User: The target is a TonB C-terminal domain-containing protein from Photobacterium: MRHFLIVLFIMFSVSACSSRQDECNTVNNCAAKVVNRIQQNLILEQDYYGKKAVVNLSLDNKSNLEYVEVVENNGGPSFEKAIIKAVSSTFPYEPLLTLSESEYSEFMDIKLTITPFK

The starting nanobody is: EVQLVESGGGLVQAGGSLRLSCAASGRTDDTLVMGWFRQAPGKERTFVARIWIYGGSTYYADSVKGRFTISRDNAKNTVYLQMNSLKPEDTAIYYCAALVSAGRDFKYDYWGQGTQVTVSS

This is the structural model for those sequences.
Amino acid sequence: MRHFLIVLFIMFSVSACSSRQDECNTVNNCAAKVVNRIQQNLILEQDYYGKKAVVNLSLDNKSNLEYVEVVENNGGPSFEKAIIKAVSSTFPYEPLLTLSESEYSEFMDIKLTITPFK
Amino acid sequence: EVQLVESGGGLVQAGGSLRLSCAASGRTDDTLVMGWFRQAPGKERTFVARIWIYGGSTYYADSVKGRFTISRDNAKNTVYLQMNSLKPEDTAIYYCAALVSAGRDFKYDYWGQGTQVTVSS
């Protein structure tokens, strides 16, 4: 039974001062990169602003996406589809595989809250 | 409505290779996952491989891992199954399937008619 996990919040004004866009080597740095990649892949429409969705996803031990499930969504079916496409486009993300086994396990089950801002 | 058409099946000697193709047509913009299944005579249909269309995440059944590769043509709604080091146990009808809804159960929504693969010893 999967309990839960890292809870990551996506805010569409992440201040990214990373020296290398595709690399990460700590849990926190890798989490920021994953959030940034999902944000970059999420195509926003005008009617998504001010809406909220909650998403569960899981990765296998090679950072492949196993599943993605939108468990809350007040932005409608098109918002859900955009989220699923963004999440699926983000993985696999091979830099995660440089983490130790215990560090990597923090990414195998992820919960996201998505609240687009203008 | 998605239509799936498999091709590339045939007779091959053990140790040989085949490449199966699955062309998707119709309303394919909502397709999230495509996969391959197989059914040997008198057996239940079993999972072989799948690929997430938008990111390319893949997953394989243990029996084919390292020998089979699922891939997608960047320009097309076509997925491939490259089958190497074929064994008589790989003899089956191979079916392509497409999933258009997310979730944990991978309940595929559309199926092709299948293509026969026969591996002789």
């Amino acid at each position: 039974m999967r309990h839960f996990l890292i809870v990551l919040f996506i805010m569409f004004s992440v201040s990214a001062c990373s020296s290398r866009q595709d690399e990460c080597n700590t849990v926190n740095n890798c989490a920021a990169k994953v959030v940034n990649r999902i944000q970059q892949n999420l195509i926003l429409e005008q009617d998504y602003y001010g809406k909220k969705a909650v998403v569960n996803l899981s990765l296998d031990n090679k950072s492949n996406l196993e599943y993605v499930e939108v468990v809350e969504n007040n932005g409608g079916p098109s918002f859900e589809k955009a989220i699923i496409k963004a999440v699926s486009s983000t993985f696999p993300y091979e830099p995660l595989l440089t983490l130790s086994e215990s560090e990597y396990s923090e990414f195998m089950d992820i919960k996201l809250t998505i609240t687009p801002f203008k | 409505e998605v239509q799936l058409v498999e091709s590339g099946g045939g007779l091959v000697q053990a140790g040989g290779s085949l490449r199966l193709s699955c062309a998707a047509s119709g309303r394919t913009d909502d397709t999230l996952v495509m996969g391959w299944f197989r059914q040997a005579p008198g057996k239940e249909r079993t999972f072989v491989a799948r690929i997430w269309i938008y990111g390319g995440s893949t997953y394989y059944a243990d029996s084919v891992k390292g020998r089979f590769t699922i891939s997608r043509d960047n320009a097309k709604n076509t997925v491939y199954l490259q089958m190497n080091s074929l064994k008589p146990e790989d003899t089956a009808i191979y079916y392509c399937a497409a999933l258009v809804s997310a979730g944990r159960d991978f309940k595929y929504d559309y199926w092709g008619q299948g293509t026969q693969v026969t591996v002789s010893s």

Where do they meet?

Model: The site spans a target helix carrying Lys81, Ile84, Lys85, Ser88 and Ser89, a strand from Glu66 to Glu69, and loop residues including Asn64, Leu65 and Phe91. The binder reaches it with all three CDRs. Numbering is sequential along each chain, without an antibody scheme. All structures and binding outcomes here are computed rather than measured.

User: Binder Thr31, in CDR1, has no lasting contact with the target. Would the T31I variant outcompete the starting design?

Model: Yes, plausibly it would, and it becomes the incumbent. Ile31 makes no consistent contact either, and binder Tyr54 leaves target Ser88, so the contacts don't explain the predicted gain.

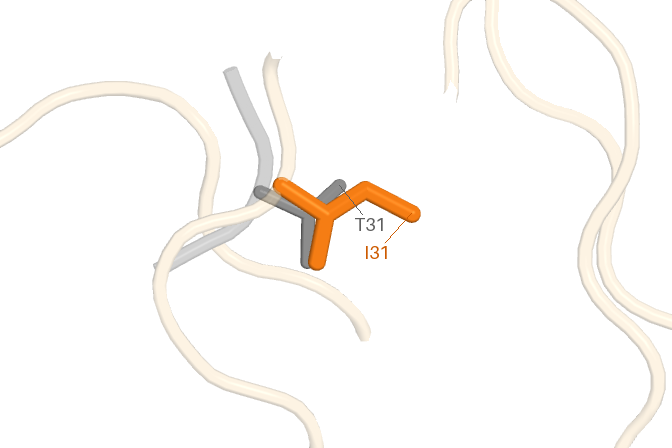
T31I, with no target residue close enough to draw; close-ups show the old side chain in gray, the new in orange and target residues in blue. In every panel, a dashed line is a polar contact in that particular model; the text counts only contacts that most of the models share.

User: Binder Gly103, in CDR3, grazes target Val68. Would G103Y cost the incumbent some grip?

Model: Yes, its predicted grip loosens. Tyr103 finds no stable partner, although binder Asp29 and Tyr54 gain hydrogen bonds to target Lys85. Glycine's flexibility or small size may help the loop approach the strand.

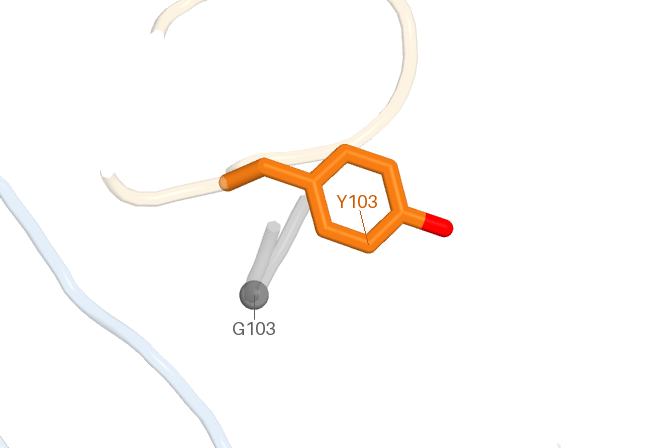
G103Y, with the old binder overlaid on the new pose and no target residue close enough to draw.

User: Binder Tyr54, in CDR2, rests against target Lys85 and Ser89. Is Y54R an improvement?

Model: No, it is predicted to be a large step backward. The binder adopts a different pose, with Arg54 against target Tyr67. Arginine probably cannot replace the ring's flat surface on the helix, and its charge may be unwelcome near Lys85.

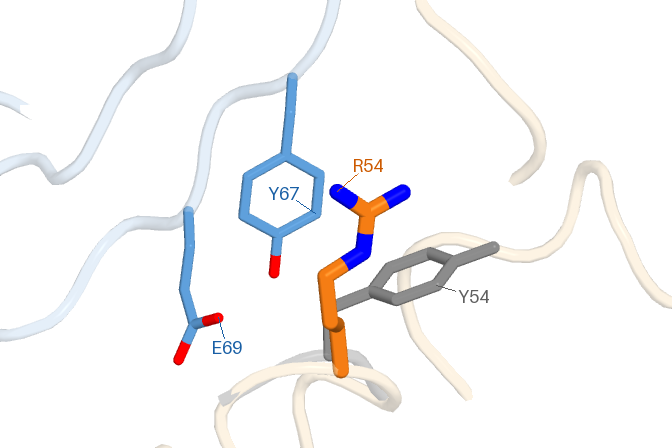
Y54R with target Tyr67 and Glu69, the old binder overlaid on the new pose.

User: Binder Ser57, in CDR2, sits against target Asn64 and Leu65 and hydrogen bonds to the Leu65 backbone. How would S57Y change the interaction?

Model: It is expected to weaken it greatly, and no reliable binding arrangement emerges. Tyrosine is probably too large here, with its hydroxyl too far out to replace serine's.

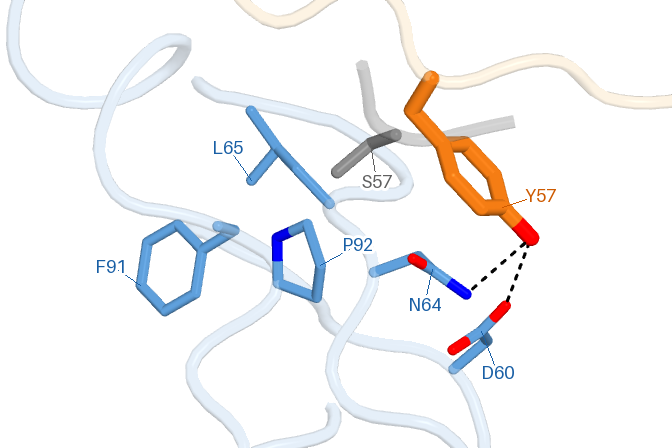
S57Y with target Asp60, Asn64, Leu65, Phe91 and Pro92.

User: Binder Trp52, in CDR2, contacts target Leu65, Val68 and Ser88 and hydrogen bonds to the Leu65 backbone. Does W52F retain, exceed or fall short of the incumbent's binding?

Model: It falls short in the prediction. Phe52 touches Leu65 and Glu66 but loses the hydrogen bond, Val68 and Ser88. Elsewhere, binder Asp29 gains a backbone hydrogen bond to target Lys85, and Tyr54 regains Ser88. Tryptophan's broader ring and NH donor both seem useful.

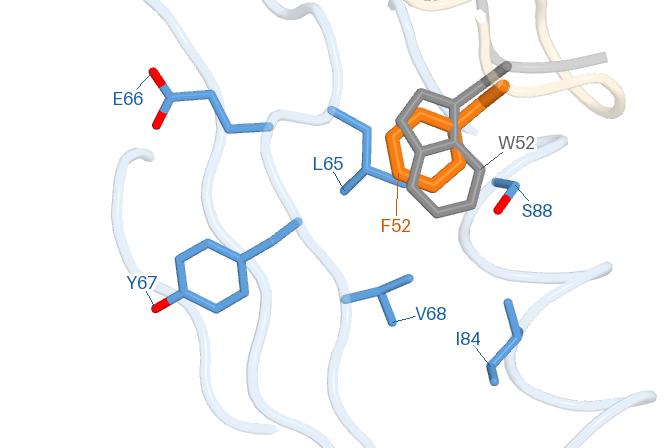
W52F with target Leu65, Glu66, Tyr67, Val68, Ile84 and Ser88.

User: Binder Thr58, in CDR2, brushes target Asp60 and Asn64. How does T58N affect the thermodynamic favourability of binding?

Model: It is essentially unaffected in the model, so Thr58 stays. Asn58 makes a backbone hydrogen bond to Asn64, binder Ser57 bonds to the target's Phe91 backbone, and Tyr54 touches Ser88. However, binder Arg50 loses its bond to the target's Glu66 backbone, so the changes may cancel.

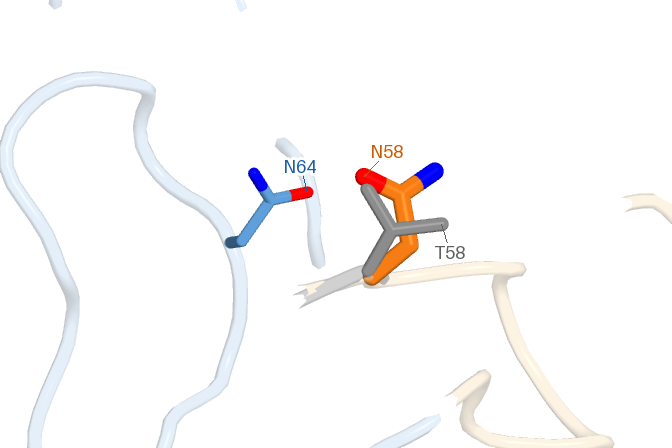
T58N with target Asn64.

User: Back to binder Tyr54, against target Lys85 and Ser89. Would Y54V outcompete the incumbent?

Model: No, plausibly it would lose by a wide margin, and its placement on the target is uncertain. Valine is hydrophobic but likely too short to cover the helix as the ring does.

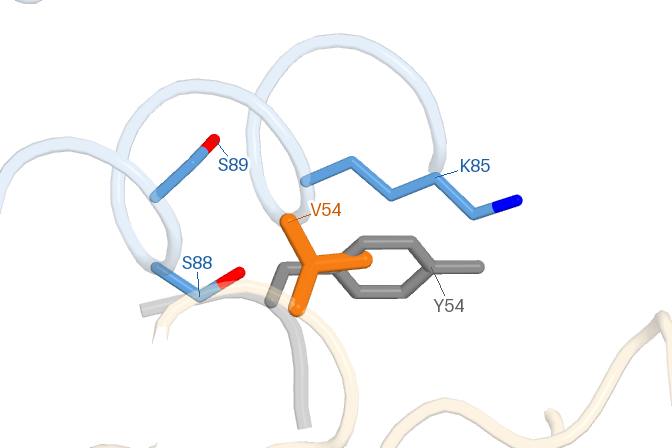
Y54V with target Lys85, Ser88 and Ser89.

User: Would Y54T, replacing that same ring on the helix, loosen the binder's grip?

Model: Yes, its predicted grip loosens sharply, again without a trustworthy pose. A hydroxyl on a short side chain appears to be no substitute. Together, the substitutions here suggest a need for aromatic surface.

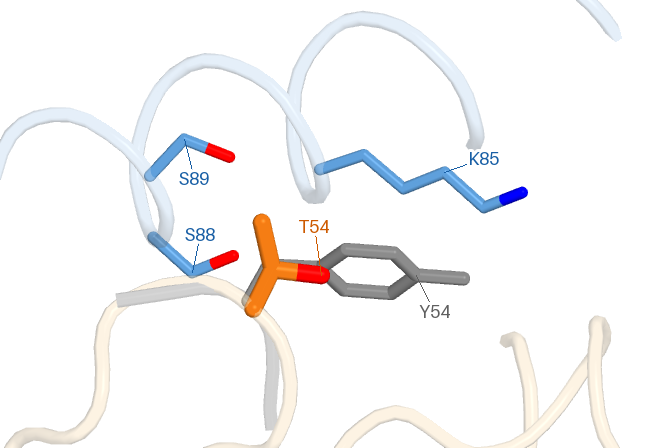
Y54T overlaid on the earlier design's pose, with target Lys85, Ser88 and Ser89.

User: Binder Phe106, in CDR3, leans on target Tyr67. Is F106L an improvement?

Model: No, it is predicted to be on par, and Phe106 stays. Leu106 only skims target Glu66, while binder Thr58 gains a backbone hydrogen bond to Asn64. The ring's contact with Tyr67 appears dispensable.

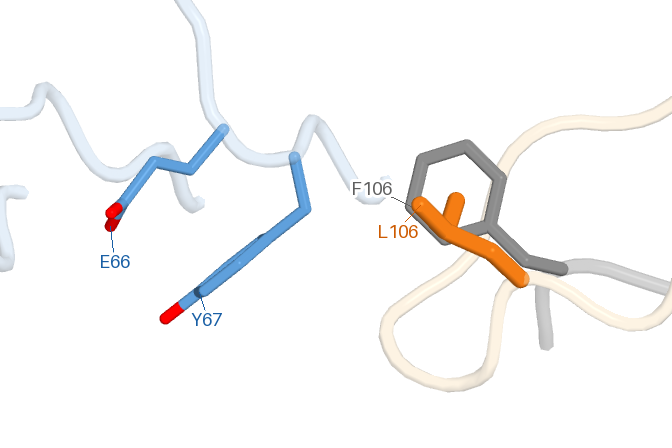
F106L with target Glu66 and Tyr67.

User: Binder Leu32, in CDR1, lies against target Ile84. How would L32Y change the interaction?

Model: It is predicted to strengthen it, so the incumbent now carries T31I and L32Y. Tyr32 keeps the same partner, and its broader ring may cover that hydrophobic side chain more fully.

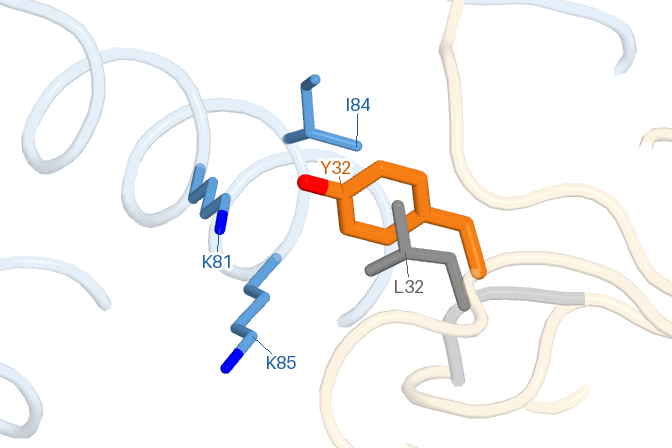
L32Y with target Lys81, Ile84 and Lys85.

User: Binder Leu99, in CDR3, makes no persistent target contact. Does L99A retain, exceed or fall short of the incumbent's binding?

Model: It exceeds it in the model, and L99A joins the incumbent. Ala99 also stays off the target, but binder Ala102 gains a backbone-to-backbone hydrogen bond with target Val68, and Trp52 reaches Glu66. Binder Arg104 loses its salt bridge to target Glu69. The smaller side chain may let CDR3 settle along the strand.

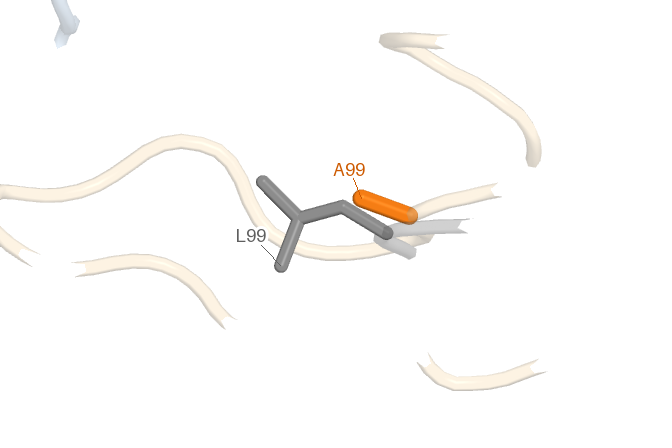
L99A, with no target residue close enough to draw.

User: Binder Phe106 now just brushes target Glu66. How does F106I affect the favourability of binding?

Model: The predicted favourability is about the same, so the incumbent stands. Ile106 brushes Glu66 too. Binder Arg104 recovers its salt bridge, while Trp52 leaves target Glu66 and Tyr67, and Tyr54 loses a backbone hydrogen bond to Ser89. This position seems to tolerate different hydrophobic shapes.

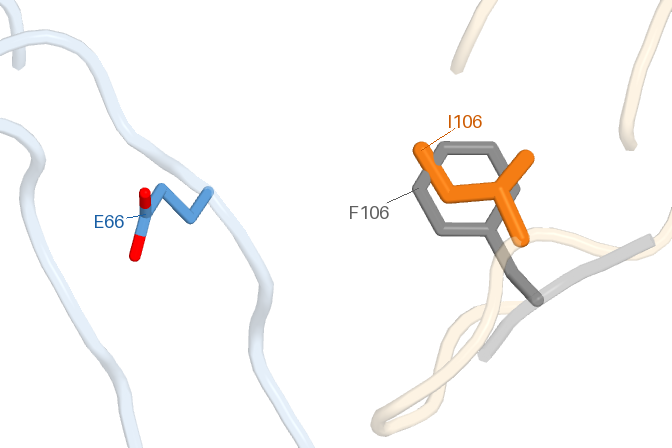
F106I with target Glu66.

User: Binder Asp29, in CDR1, has only a glancing contact with target Lys85. Would D29Q outcompete the incumbent?

Model: Plausibly not; they look evenly matched, and Asp29 stays. Gln29 makes the same marginal contact, suggesting that the negative charge contributes little here.

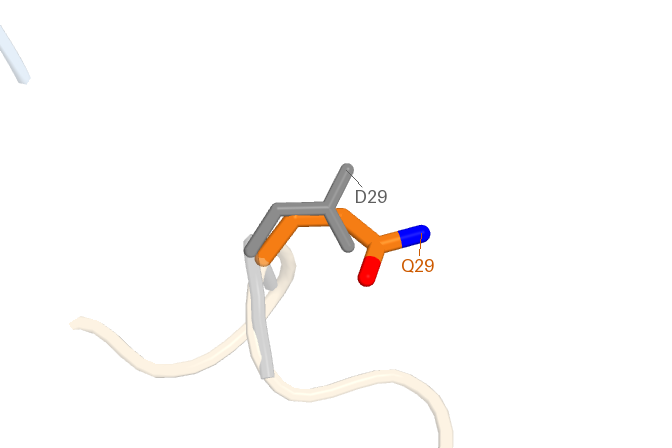
D29Q, with no target residue close enough to draw.

User: Binder Arg27, in CDR1, has no regular partner on the target. Would R27P lose grip?

Model: No, its modelled grip stays about the same, and the mutation is not kept. Pro27 has no regular partner either, and the loop apparently tolerates its stiffer backbone.

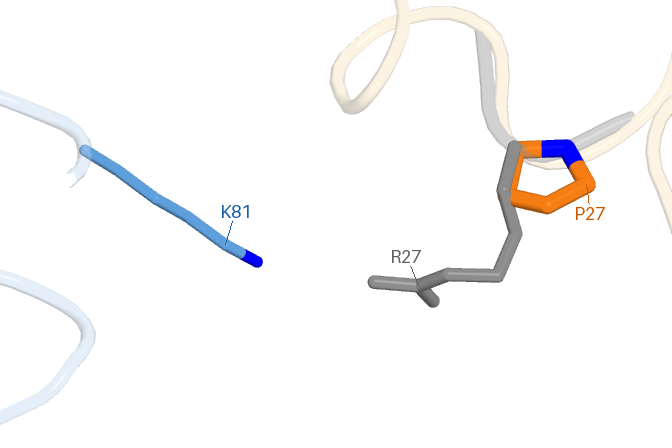
R27P with target Lys81.

User: Binder Ser57 still touches target Asn64 and Leu65, and now hydrogen bonds to the backbones of both Leu65 and Phe91. Is S57L an improvement?

Model: No, the prediction is a major step backward, with no dependable pose. Leucine's side chain cannot make those hydrogen bonds and probably crowds the target's loops.

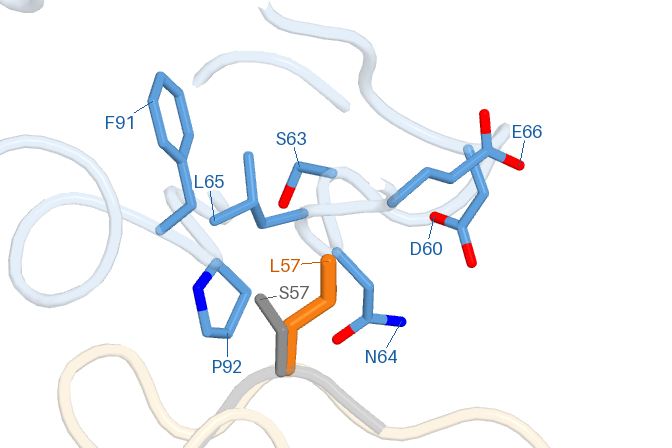
S57L overlaid on the earlier design's pose, with target Asp60, Ser63, Asn64, Leu65, Glu66, Phe91 and Pro92.

User: How would S57A, removing the hydroxyl from that same serine, change the interaction?

Model: It is expected to weaken it greatly. Ala57 keeps only the Asn64 contact, and binder Thr58 loses its backbone hydrogen bond to Asn64. Small size alone is apparently insufficient: the hydroxyl, missing or misplaced in every replacement, looks essential.

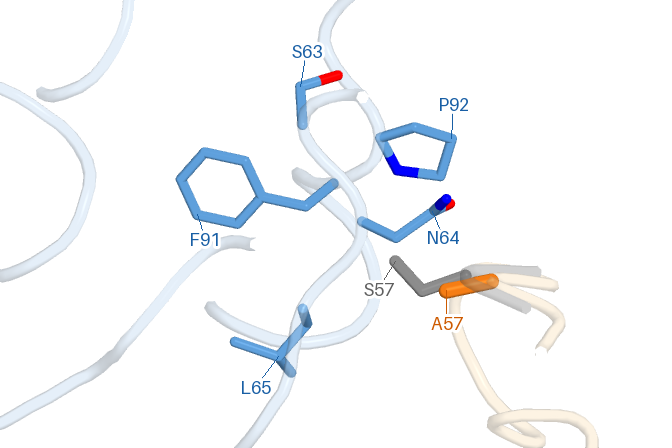
S57A with target Ser63, Asn64, Leu65, Phe91 and Pro92.

User: Which design is best overall?

Model: The one combining T31I, L32Y and L99A. It has a confidently modelled interface and is predicted to bind far better than the start.

Its sequence is: EVQLVESGGGLVQAGGSLRLSCAASGRTDDIYVMGWFRQAPGKERTFVARIWIYGGSTYYADSVKGRFTISRDNAKNTVYLQMNSLKPEDTAIYYCAAAVSAGRDFKYDYWGQGTQVTVSS

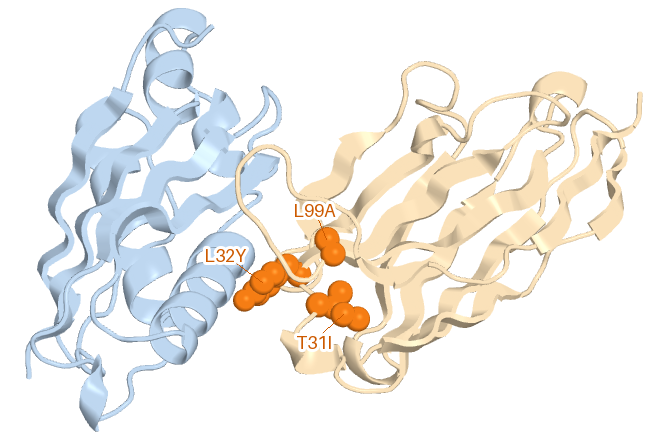
The final complex, with the target pale blue, the binder pale orange and side chains that differ from the start as orange spheres.

User: What does this target want from a binder?

Model: The predictions favor an interface built on CDR2: Trp52 spanning the target's strand and helix while bonding to the Leu65 backbone, Tyr54 covering Lys85 and Ser88, and Ser57 bonding to the Leu65 and Phe91 backbones. In CDR1, they favor tyrosine at 32 over target Ile84 and, for unclear reasons, isoleucine at 31. In CDR3, they favor alanine at 99, with Ala102 and Gly103 making backbone hydrogen bonds to target Val68. Binder Asp30 also pairs with target Lys81, and Arg104 engages Tyr67, though neither is tested by mutation.

Binder positions 27, 29, 58 and 106 tolerate the substitutions tried, without predicted benefit. The predictions argue against a smaller ring at 52, a bulky residue at 103 and, above all, losing the ring at 54 or the small, hydroxyl-bearing side chain at 57.